# An antibody Fv against an archaeal (Fe-S)-binding protein

The starting design is an antibody Fv that sits on a largely helical face of an (Fe-S)-binding protein from the TACK group.

Target: MRLQILRELSKCSFCGLCEWVCPVLRIEVKRNYGPRGRVNSILFQLREGLWTKAGEEGIFTCLLCGACSTQCPAGVDIENSVRLFRYYLSKKGIP

Starting design: VH: EVKLVESGGGLVKPGGSLKLSCTASGITLSNYAMSWVRQIPEKRLEWVASIHLLGYINYPDSVKGRFTISRDNVRNILYLQMSSLRSEDTALYYCARDYDFDYWGQGTLVTVSS VL: DIVMTQAAFSNPVTLGTSASISCRSTKSLYDEKLGTLLYWYLQKPGQSPQLLIYQGSIRFSGVPDRFSSSGSGTDFTLRISRVEAEDVGVYYCAQDYGKPPTFGGGTKLEIK

The predicted pose of the binder on its target:
């Protein structure tokens, strides 16, 4: 899981083009509630072992709608990466 | 650089107990899932325990109820408490990082013999 | 449990030629969202296992490009082009699709 997620998200250049389509970010105007903030939170955990409550809130408030993945110019599958990371955090299986 | 060093292996009689340690450097263990994997000489590798960063623990049926994985976050040490040991538990025991097993220690030998 | 099956030995190979190691699972390791949950490990003589391949075909960091893995749901092949002396060891396939995760019995690669 971890290696797969890390490989996919390492494609991200943090350009922010995915943010305007996120329904959660439109309601809760904090960076951790948007797709770029979620990618950053996941990468902090996977690379540095850093995990915060703000990161957790961002990951678990995602609707898994996939809108952000359609907007990424690097082709990063942000929605599936969030899904995989939730599975990695729980190790309970994919819902 | 990630380094994992197992210790605490040895000779023990059937029904006995042993506690293995895995000392880590270069990572904070509480921020990763960690696993124990064993290798029976000239036989398969077998996963025996995992502890998730959120504290969820998993065992295969072969060791469930006899083995306990735990960690000391202050000392950065992973443990495997083994009890009711059987001859089939004789193996080289590795700690490994995560569920991908991307880093392995050198292993510690556990021999269960009369 | 998902059983992973490997032959215990490959045919001995000449340095610089290609080798293939087969692995079979009793259940498909493919998931539409997760991909193929197959791993390959190498255990060199006297060493602990090291990760070679994850997600069915992706080389781990530092693994030479002469290592590749292919296959479908239940049948997988690790190919080693231009075999070198340092490639000697036992190759294990493994899965993390089912619970518990399981390993193959290992295939020993020998040089002629």
């Amino acid at each position: 899981m971890r290696l797969q997620i890390l490989r996919e998200l390492s494609k991200c250049s943090f350009c922010g083009l995915c943010e305007w389509v996120c329904p959660v970010l439109r309601i809760e105007v904090k960076r951790n509630y948007g797709p770029r903030g979620r990618v950053n939170s996941i990468l902090f955990q996977l690379r540095e072992g850093l995990w915060t409550k703000a990161g957790e809130e961002g990951i678990f408030t995602c609707l898994l709608c996939g809108a952000c993945s359609t907007q990424c110019p690097a082709g990063v599958d942000i929605e599936n990466s969030v899904r995989l990371f939730r599975y990695y955090l729980s190790k309970k299986g994919i819902p | 650089e990630v380094k994992l060093v197992e210790s605490g292996g040895g000779l023990v009689k059937p029904g006995g107990s042993l506690k293995l340690s895995c000392t880590a450097s270069g990572i904070t263990l509480s921020n990763y899932a960690m696993s124990w994997v064993r290798q029976i000489p000239e036989k398969r590798l077998e996963w025996v325990a995992s502890i998730h960063l959120l504290g969820y623990i998993n065992y295969p049926d072969s060791v469930k109820g006899r083995f306990t994985i735990s960690r000391d976050n202050v000392r950065n040490i992973l443990y495997l408490q083994m009890s009711s040991l059987r001859s089939e538990d004789t193996a080289l025991y590795y700690c490994a990082r995560d569920y991908d097993f991307d880093y392995w220690g050198q292993g510690t030998l556990v021999t269960v013999s009369s | 449990d998902i059983v992973m099956t490997q032959a215990a030995f490959s045919n001995p190979v000449t340095l610089g030629t290609s080798a293939s190691i087969s692995c079979r699972s009793t259940k498909s390791l493919y998931d539409e969202k997760l991909g193929t949950l197959l791993y390959w490990y190498l255990q060199k003589p006297g060493q602990s296992p090291q990760l070679l391949i994850y997600q069915g075909s992706i080389r781990f960091s530092g693994v030479p490009d002469r290592f590749s893995s292919s296959g479908s749901g239940t049948d997988f092949t690790l190919r080693i082009s231009r075999v070198e002396a340092e490639d000697v060891g036992v190759y294990y396939c493994a899965q993390d699709y089912g619970k518990p995760p399981t390993f193959g019995g290992g295939t020993k690669l020998e040089i002629k």

Structures here are predicted, and each outcome comes from comparing computed interfaces, with nothing measured. Numbering runs sequentially along each chain. Binder residues are marked VH or VL, and unmarked residues belong to the target.

CDR-H3 reaches both the target's N-terminus, M1 to L3, and the region of Y88 and K91. CDR-H2 rests on Y88 and L89, and CDR-H1 extends to Q45 and G49. VL covers L3, Q4 and R7, as well as N80, R83 and L84.

## The rim and the heavy-chain loops

The first trial combines VH N31Q and VL I58L. The asparagine hydrogen-bonds with Q45 and the G49 backbone, while the isoleucine lies against R7. The variant ranks lower than the start. Its pose is uncertain, and the loss cannot be assigned to either change.

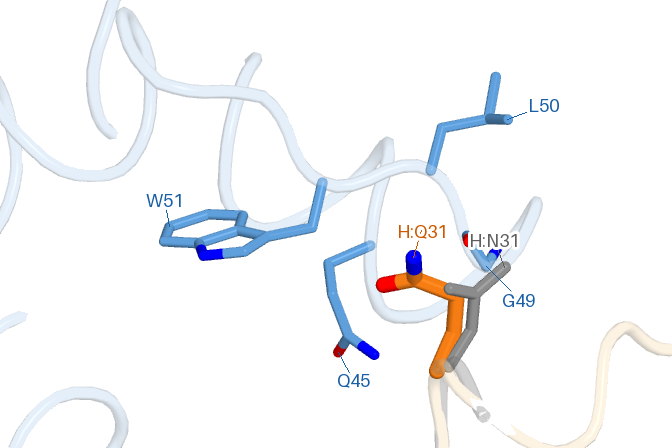
VH N31Q near Q45 and G49, with the old side chain in gray, the new one in orange and target residues in blue. Only one of the repeated predictions is pictured each time, with dashes for its possible hydrogen bonds; the discussion ignores those that don't recur across predictions.

VH D102S replaces an aspartate that forms a salt bridge with R2. The change is computed to be unfavorable. No reliable pose emerges, but neutral serine cannot balance the arginine's charge, which is a plausible cause.

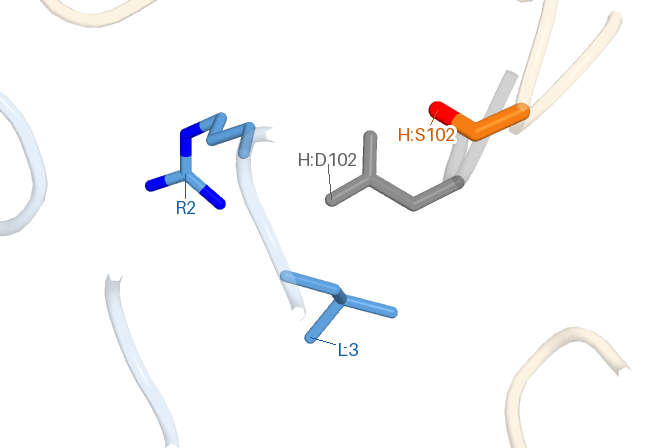
VH D102S beside R2 and L3.

VH H52E alters a histidine that hydrogen-bonds to the backbone of Y88 and L89. The modelled interface deteriorates. The new contacts are unresolved, though a glutamate would have no hydrogen to donate to backbone carbonyls.

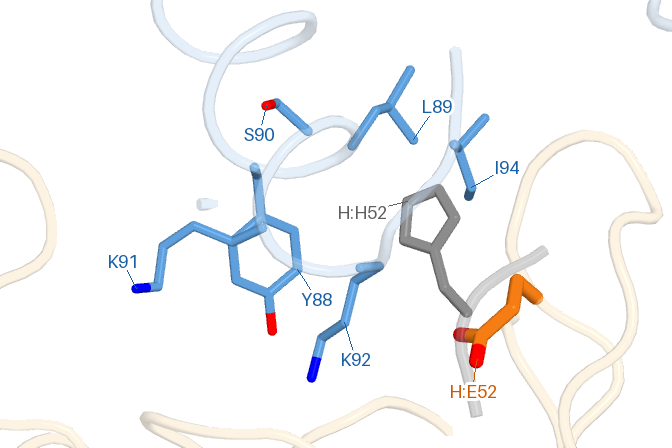
VH H52E with the target stretch from Y88 to K92.

The next trial joins VH A33G, VH R97Y and VL Y54F. The alanine grazes Y88, the arginine sits near the like charge of R2, and the tyrosine rests on L3. The ranking is essentially unchanged, so the start remains the running best. With no dependable pose, it is unclear whether the changes are each neutral or offset one another.

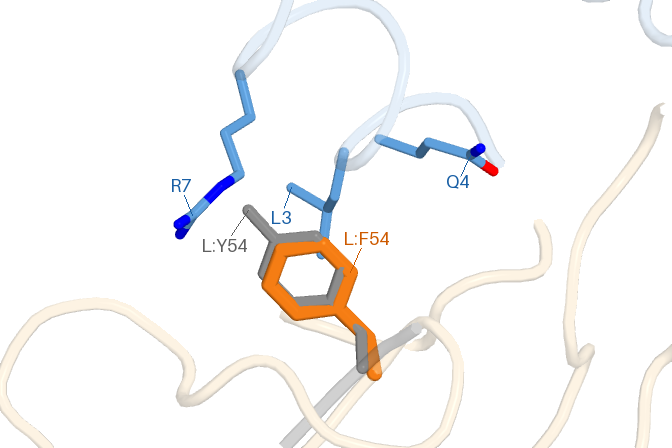
VL Y54F beside L3, Q4 and R7.

VH D98L removes a salt bridge partner of R2 that also hydrogen-bonds to Y88. By the model, this variant is less likely to bind. Its placement is doubtful, but leucine can make neither polar interaction, which probably accounts for the loss.

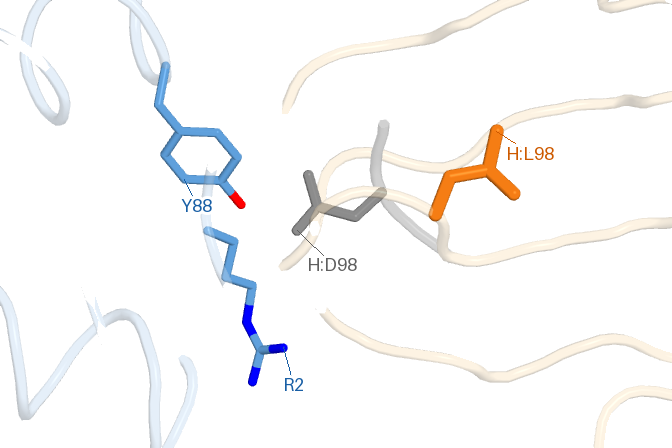
VH D98L with R2 and Y88, laid onto the earlier design's pose.

VH D98T changes the same aspartate, together with VH L54I at a leucine that lies on L89. The pair ranks lower, and the model cannot place it with confidence. Threonine also lacks the negative charge, although the isoleucine may share responsibility.

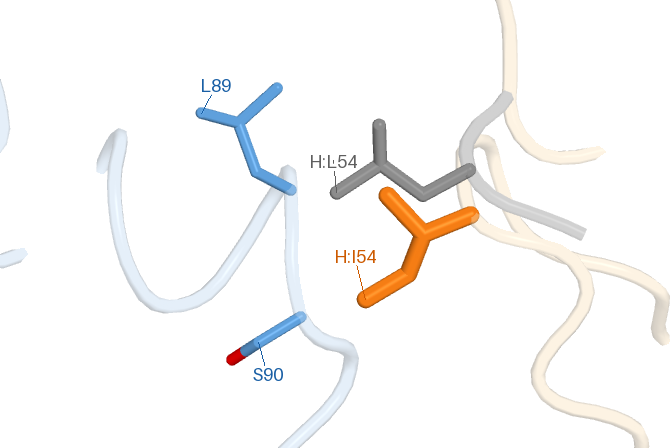
VH L54I next to L89 and S90.

## CDR-H2, CDR-L1 and their neighbors

VH L54Y comes with VL L34R. The VH leucine contacts L89, while the VL leucine touches M1 and L84 and makes a backbone hydrogen bond to Q4. The modelled interface improves, and this design becomes the running best.

VH Y54 keeps the L89 contact and adds a hydrogen bond to W51, and VL R34 lies against P95. VL K33 now bonds to Q4 through its backbone, while the salt bridge from VL D96 to K91 disappears. Tyrosine's combination of a nonpolar ring and a polar tip may help, but the two changes are not separated.

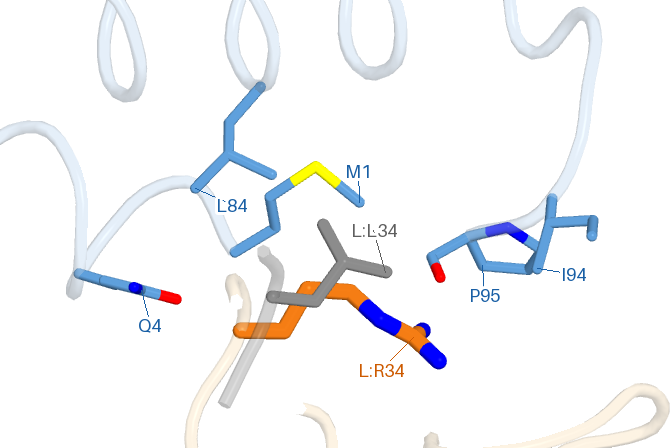
VL L34R among M1, Q4, L84 and P95.

VH N31L, VH D98L and VL Y54F then alter the contacts with Q45 and G49, with R2 and Y88, and with L3, respectively. The combination is computed to be strongly unfavorable and has no trustworthy pose. Two polar side chains become hydrocarbon, and VH D98L has already ranked lower alone, so it probably contributes.

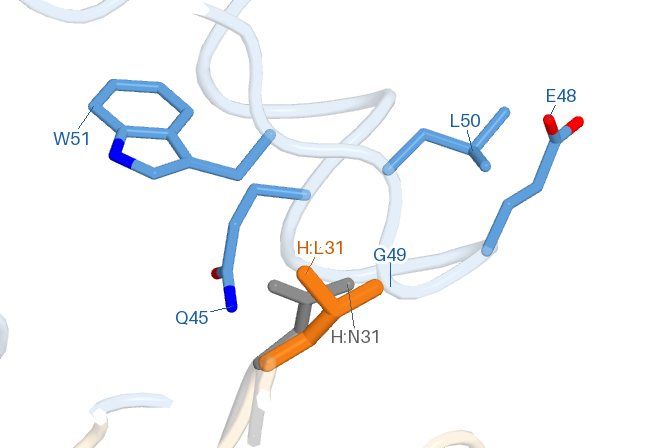
VH N31L near Q45, E48 and G49, superposed on the earlier design's pose.

Another trial brings together VH H52Q, VH Y56N and VL K33R. In the running best, the histidine only brushes Y88 and L89, the tyrosine leans on K91, and the lysine's backbone bonds to Q4 and N80. The result ranks higher, and all three changes are carried forward.

VH Q52 contacts S90 and K91, and VH N56 contacts S90 and K92. VL R33 keeps the backbone bonds and lies against R83 despite their like charges. VH L53 and VH Y54 both gain main-chain hydrogen bonds with L89. A closer fit of CDR-H2 is a likely explanation, though no single change can be credited.

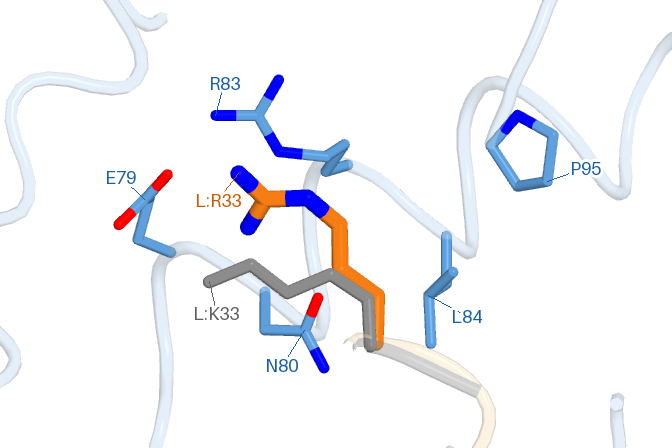
VL K33R near E79, N80 and R83.

## The N-terminus and the region around K91

VH D100N is paired with VL F60Y. The aspartate hydrogen-bonds to the backbone of M1, R2 and L3, and the phenylalanine covers L3. The modelled interface deteriorates sharply, leaving no clear pose. A carboxylate suits the exposed backbone NH groups at the start of a helix, and a neutral amide may serve less well. The added hydroxyl in VL could also matter.

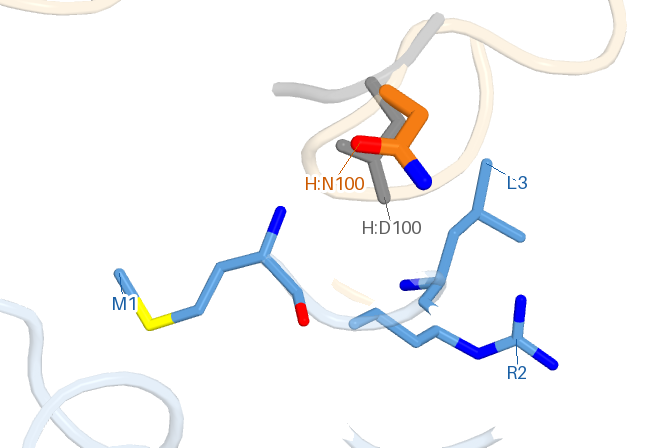
VH D100N with M1, R2 and L3, shown on the earlier design's pose.

VH Y99R exchanges a tyrosine that lies against K91. The variant is much less likely to bind, by the model. Its geometry is unsettled, but repulsion between the new arginine and the lysine is a reasonable inference.

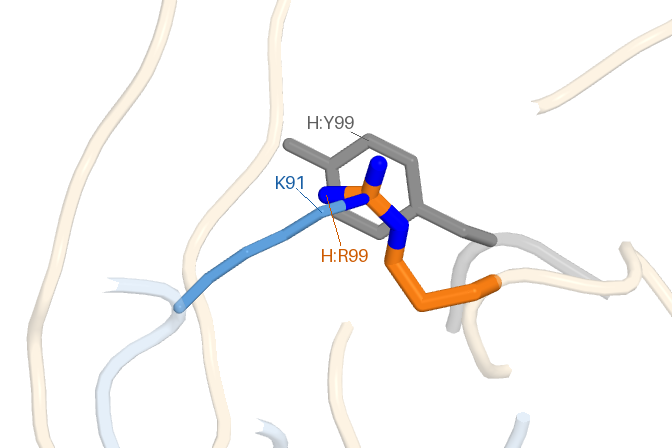
VH Y99R beside K91, overlaid on the earlier design's pose.

VL R34P replaces the arginine resting on P95. It ranks far lower, and the model finds no convincing arrangement. Proline restricts the backbone and removes its NH, so it may distort a loop that accommodates both leucine and arginine.

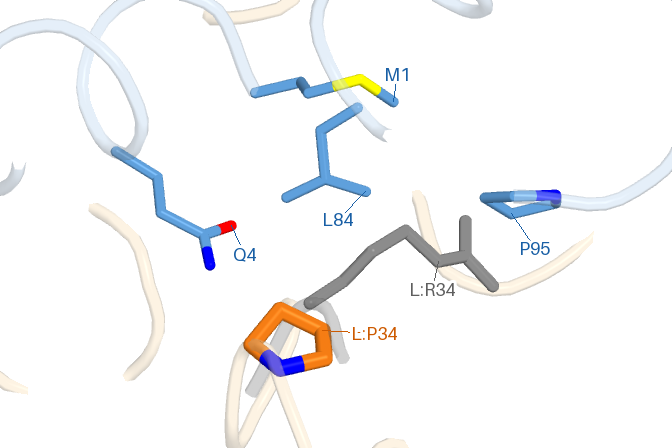
VL R34P with M1, Q4, L84 and P95, placed on the earlier design's pose.

VH Q52E puts a charge on the side chain that touches S90 and K91. This is computed to be unfavorable. The glutamate still touches K91 but forms no salt bridge, and VH L53 loses its Y88 contact and its main-chain bond to L89. As with VH H52E, an acid seems ill suited to a spot lined with backbone carbonyls.

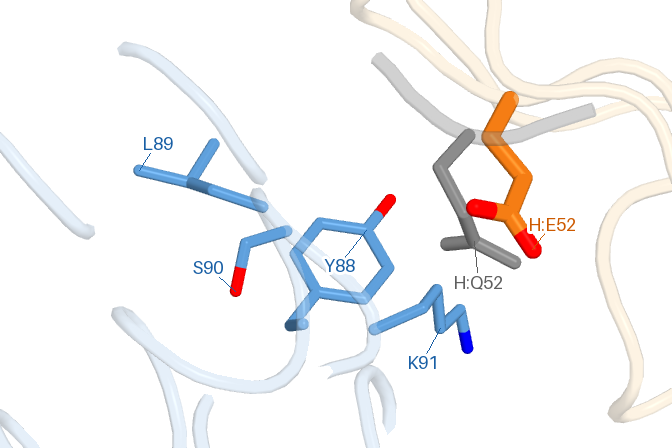
VH Q52E alongside Y88, L89, S90 and K91.

VH Y99D returns to the tyrosine against K91. The modelled interface improves greatly, making this the running best. The aspartate forms a salt bridge with K91 and a hydrogen bond to the M1 backbone. Taken with the arginine result, this suggests that the site prefers negative charge, which can link two separate parts of the target.

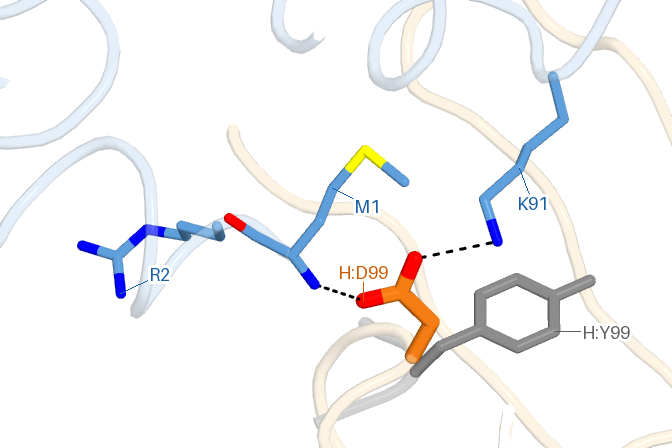
VH Y99D with M1, R2 and K91.

## Side-chain size around the site

VH A33F enlarges a residue whose backbone hydrogen-bonds to Y88. The variant ranks lower. The ring adds contact with Y88, and VH D98 regains a salt bridge with R2, but VH D99 loses its bridge to K91 and VH N56 leaves K92. The bulk appears to shift neighboring contacts at a net cost.

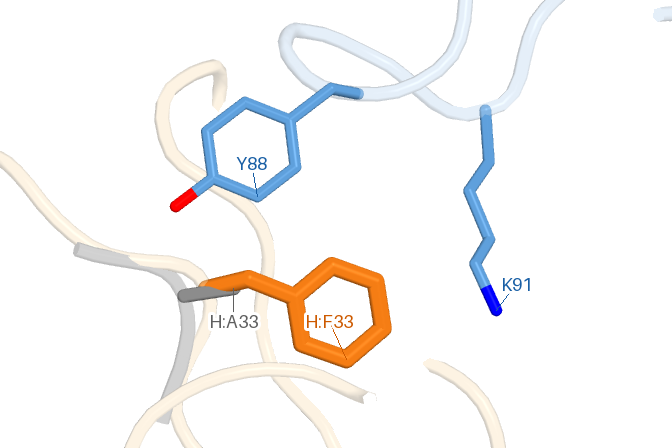
VH A33F near Y88 and K91.

VH Y54G removes a side chain that now hydrogen-bonds to W51 and E56 and lies against the target's F60, L89 and S90. The change is computed to be highly unfavorable. Glycine keeps only the main-chain bond to L89, and VH L53 loses its own. This single change supports a role for the tyrosine as an anchor, although glycine's flexibility may add to the loss.

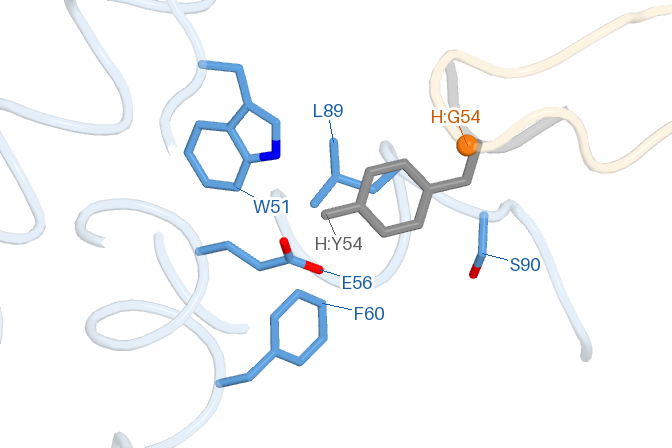
VH Y54G with target residues W51, E56, F60, L89 and S90.

VH N31S and VL Q55S shorten the residues that meet Q45 and G49 on one side and Q4 on the other. By the model, binding becomes less likely. VH S31 keeps its contacts and adds a bond to the G49 backbone, whereas VL S55 scarcely reaches Q4. Other contacts are both gained and lost, so they offer no clear explanation.

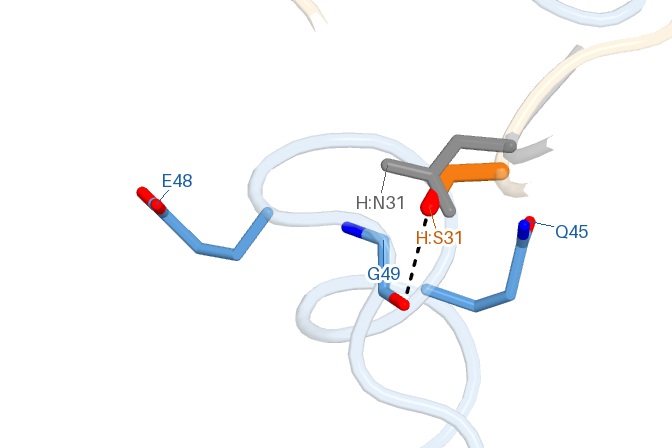
VH N31S beside Q45, E48 and G49.

VH Y32F and VL Y54V change tyrosines that rest on R2 and L3, respectively. The pair ranks much lower, with no reliable pose. Valine may cover L3 too poorly, or the lost VH hydroxyl may matter, and the trial cannot distinguish these.

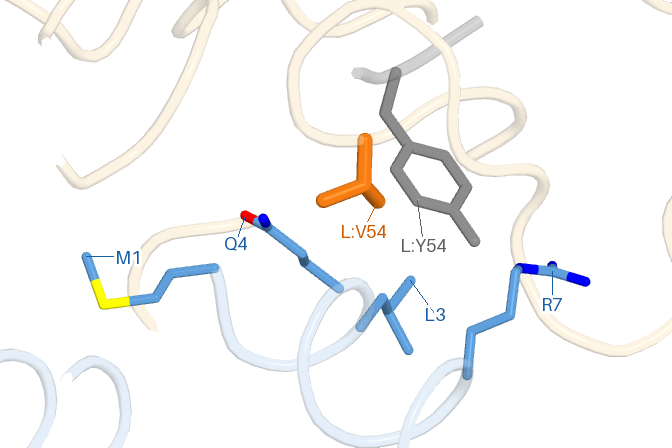
VL Y54V near M1, L3, Q4 and R7.

## The resulting interface

The best design overall carries VH H52Q, VH L54Y, VH Y56N, VH Y99D, VL K33R and VL L34R. It ranks far higher than the start, and its interface is predicted with confidence.

Final design: VH: EVKLVESGGGLVKPGGSLKLSCTASGITLSNYAMSWVRQIPEKRLEWVASIQLYGNINYPDSVKGRFTISRDNVRNILYLQMSSLRSEDTALYYCARDDDFDYWGQGTLVTVSS VL: DIVMTQAAFSNPVTLGTSASISCRSTKSLYDERRGTLLYWYLQKPGQSPQLLIYQGSIRFSGVPDRFSSSGSGTDFTLRISRVEAEDVGVYYCAQDYGKPPTFGGGTKLEIK

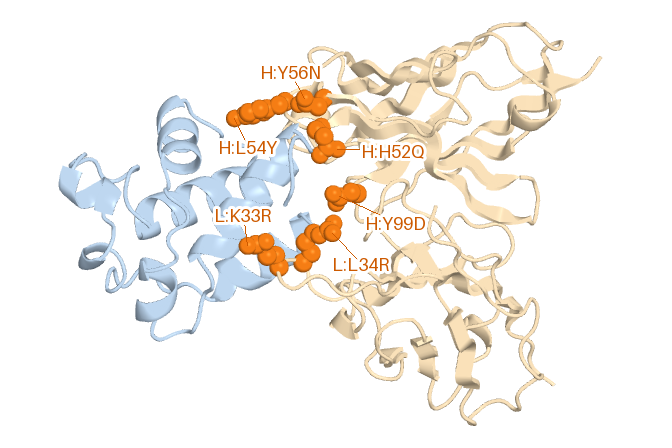
The whole final complex, with the target in pale blue, the binder in pale orange and side chains that differ from the start as orange spheres.

## What the target wants from a binder

The predictions favor an acidic CDR-H3 facing the N-terminus and K91. The clearest case is aspartate at VH 99, which links K91 to the M1 backbone. They also favor keeping VH D98 by R2 and Y88, VH D102 as in the start and, on less direct evidence, VH D100 at the N-terminal backbone.

In CDR-H2, they favor tyrosine at VH 54, reaching W51, E56 and L89, and a neutral hydrogen-bond donor such as glutamine at VH 52, with main-chain pairing to L89. VL Y54 and VL F60 supply aromatic cover for L3, although neither is tested alone. VH N56, VL R33 and VL R34 likewise have support only as parts of combinations.

The model disfavors positive charge at VH 99, an acid at VH 52, loss of the acids at VH 98 and VH 102, a bulky ring at VH 33, glycine at VH 54 and proline at VL 34.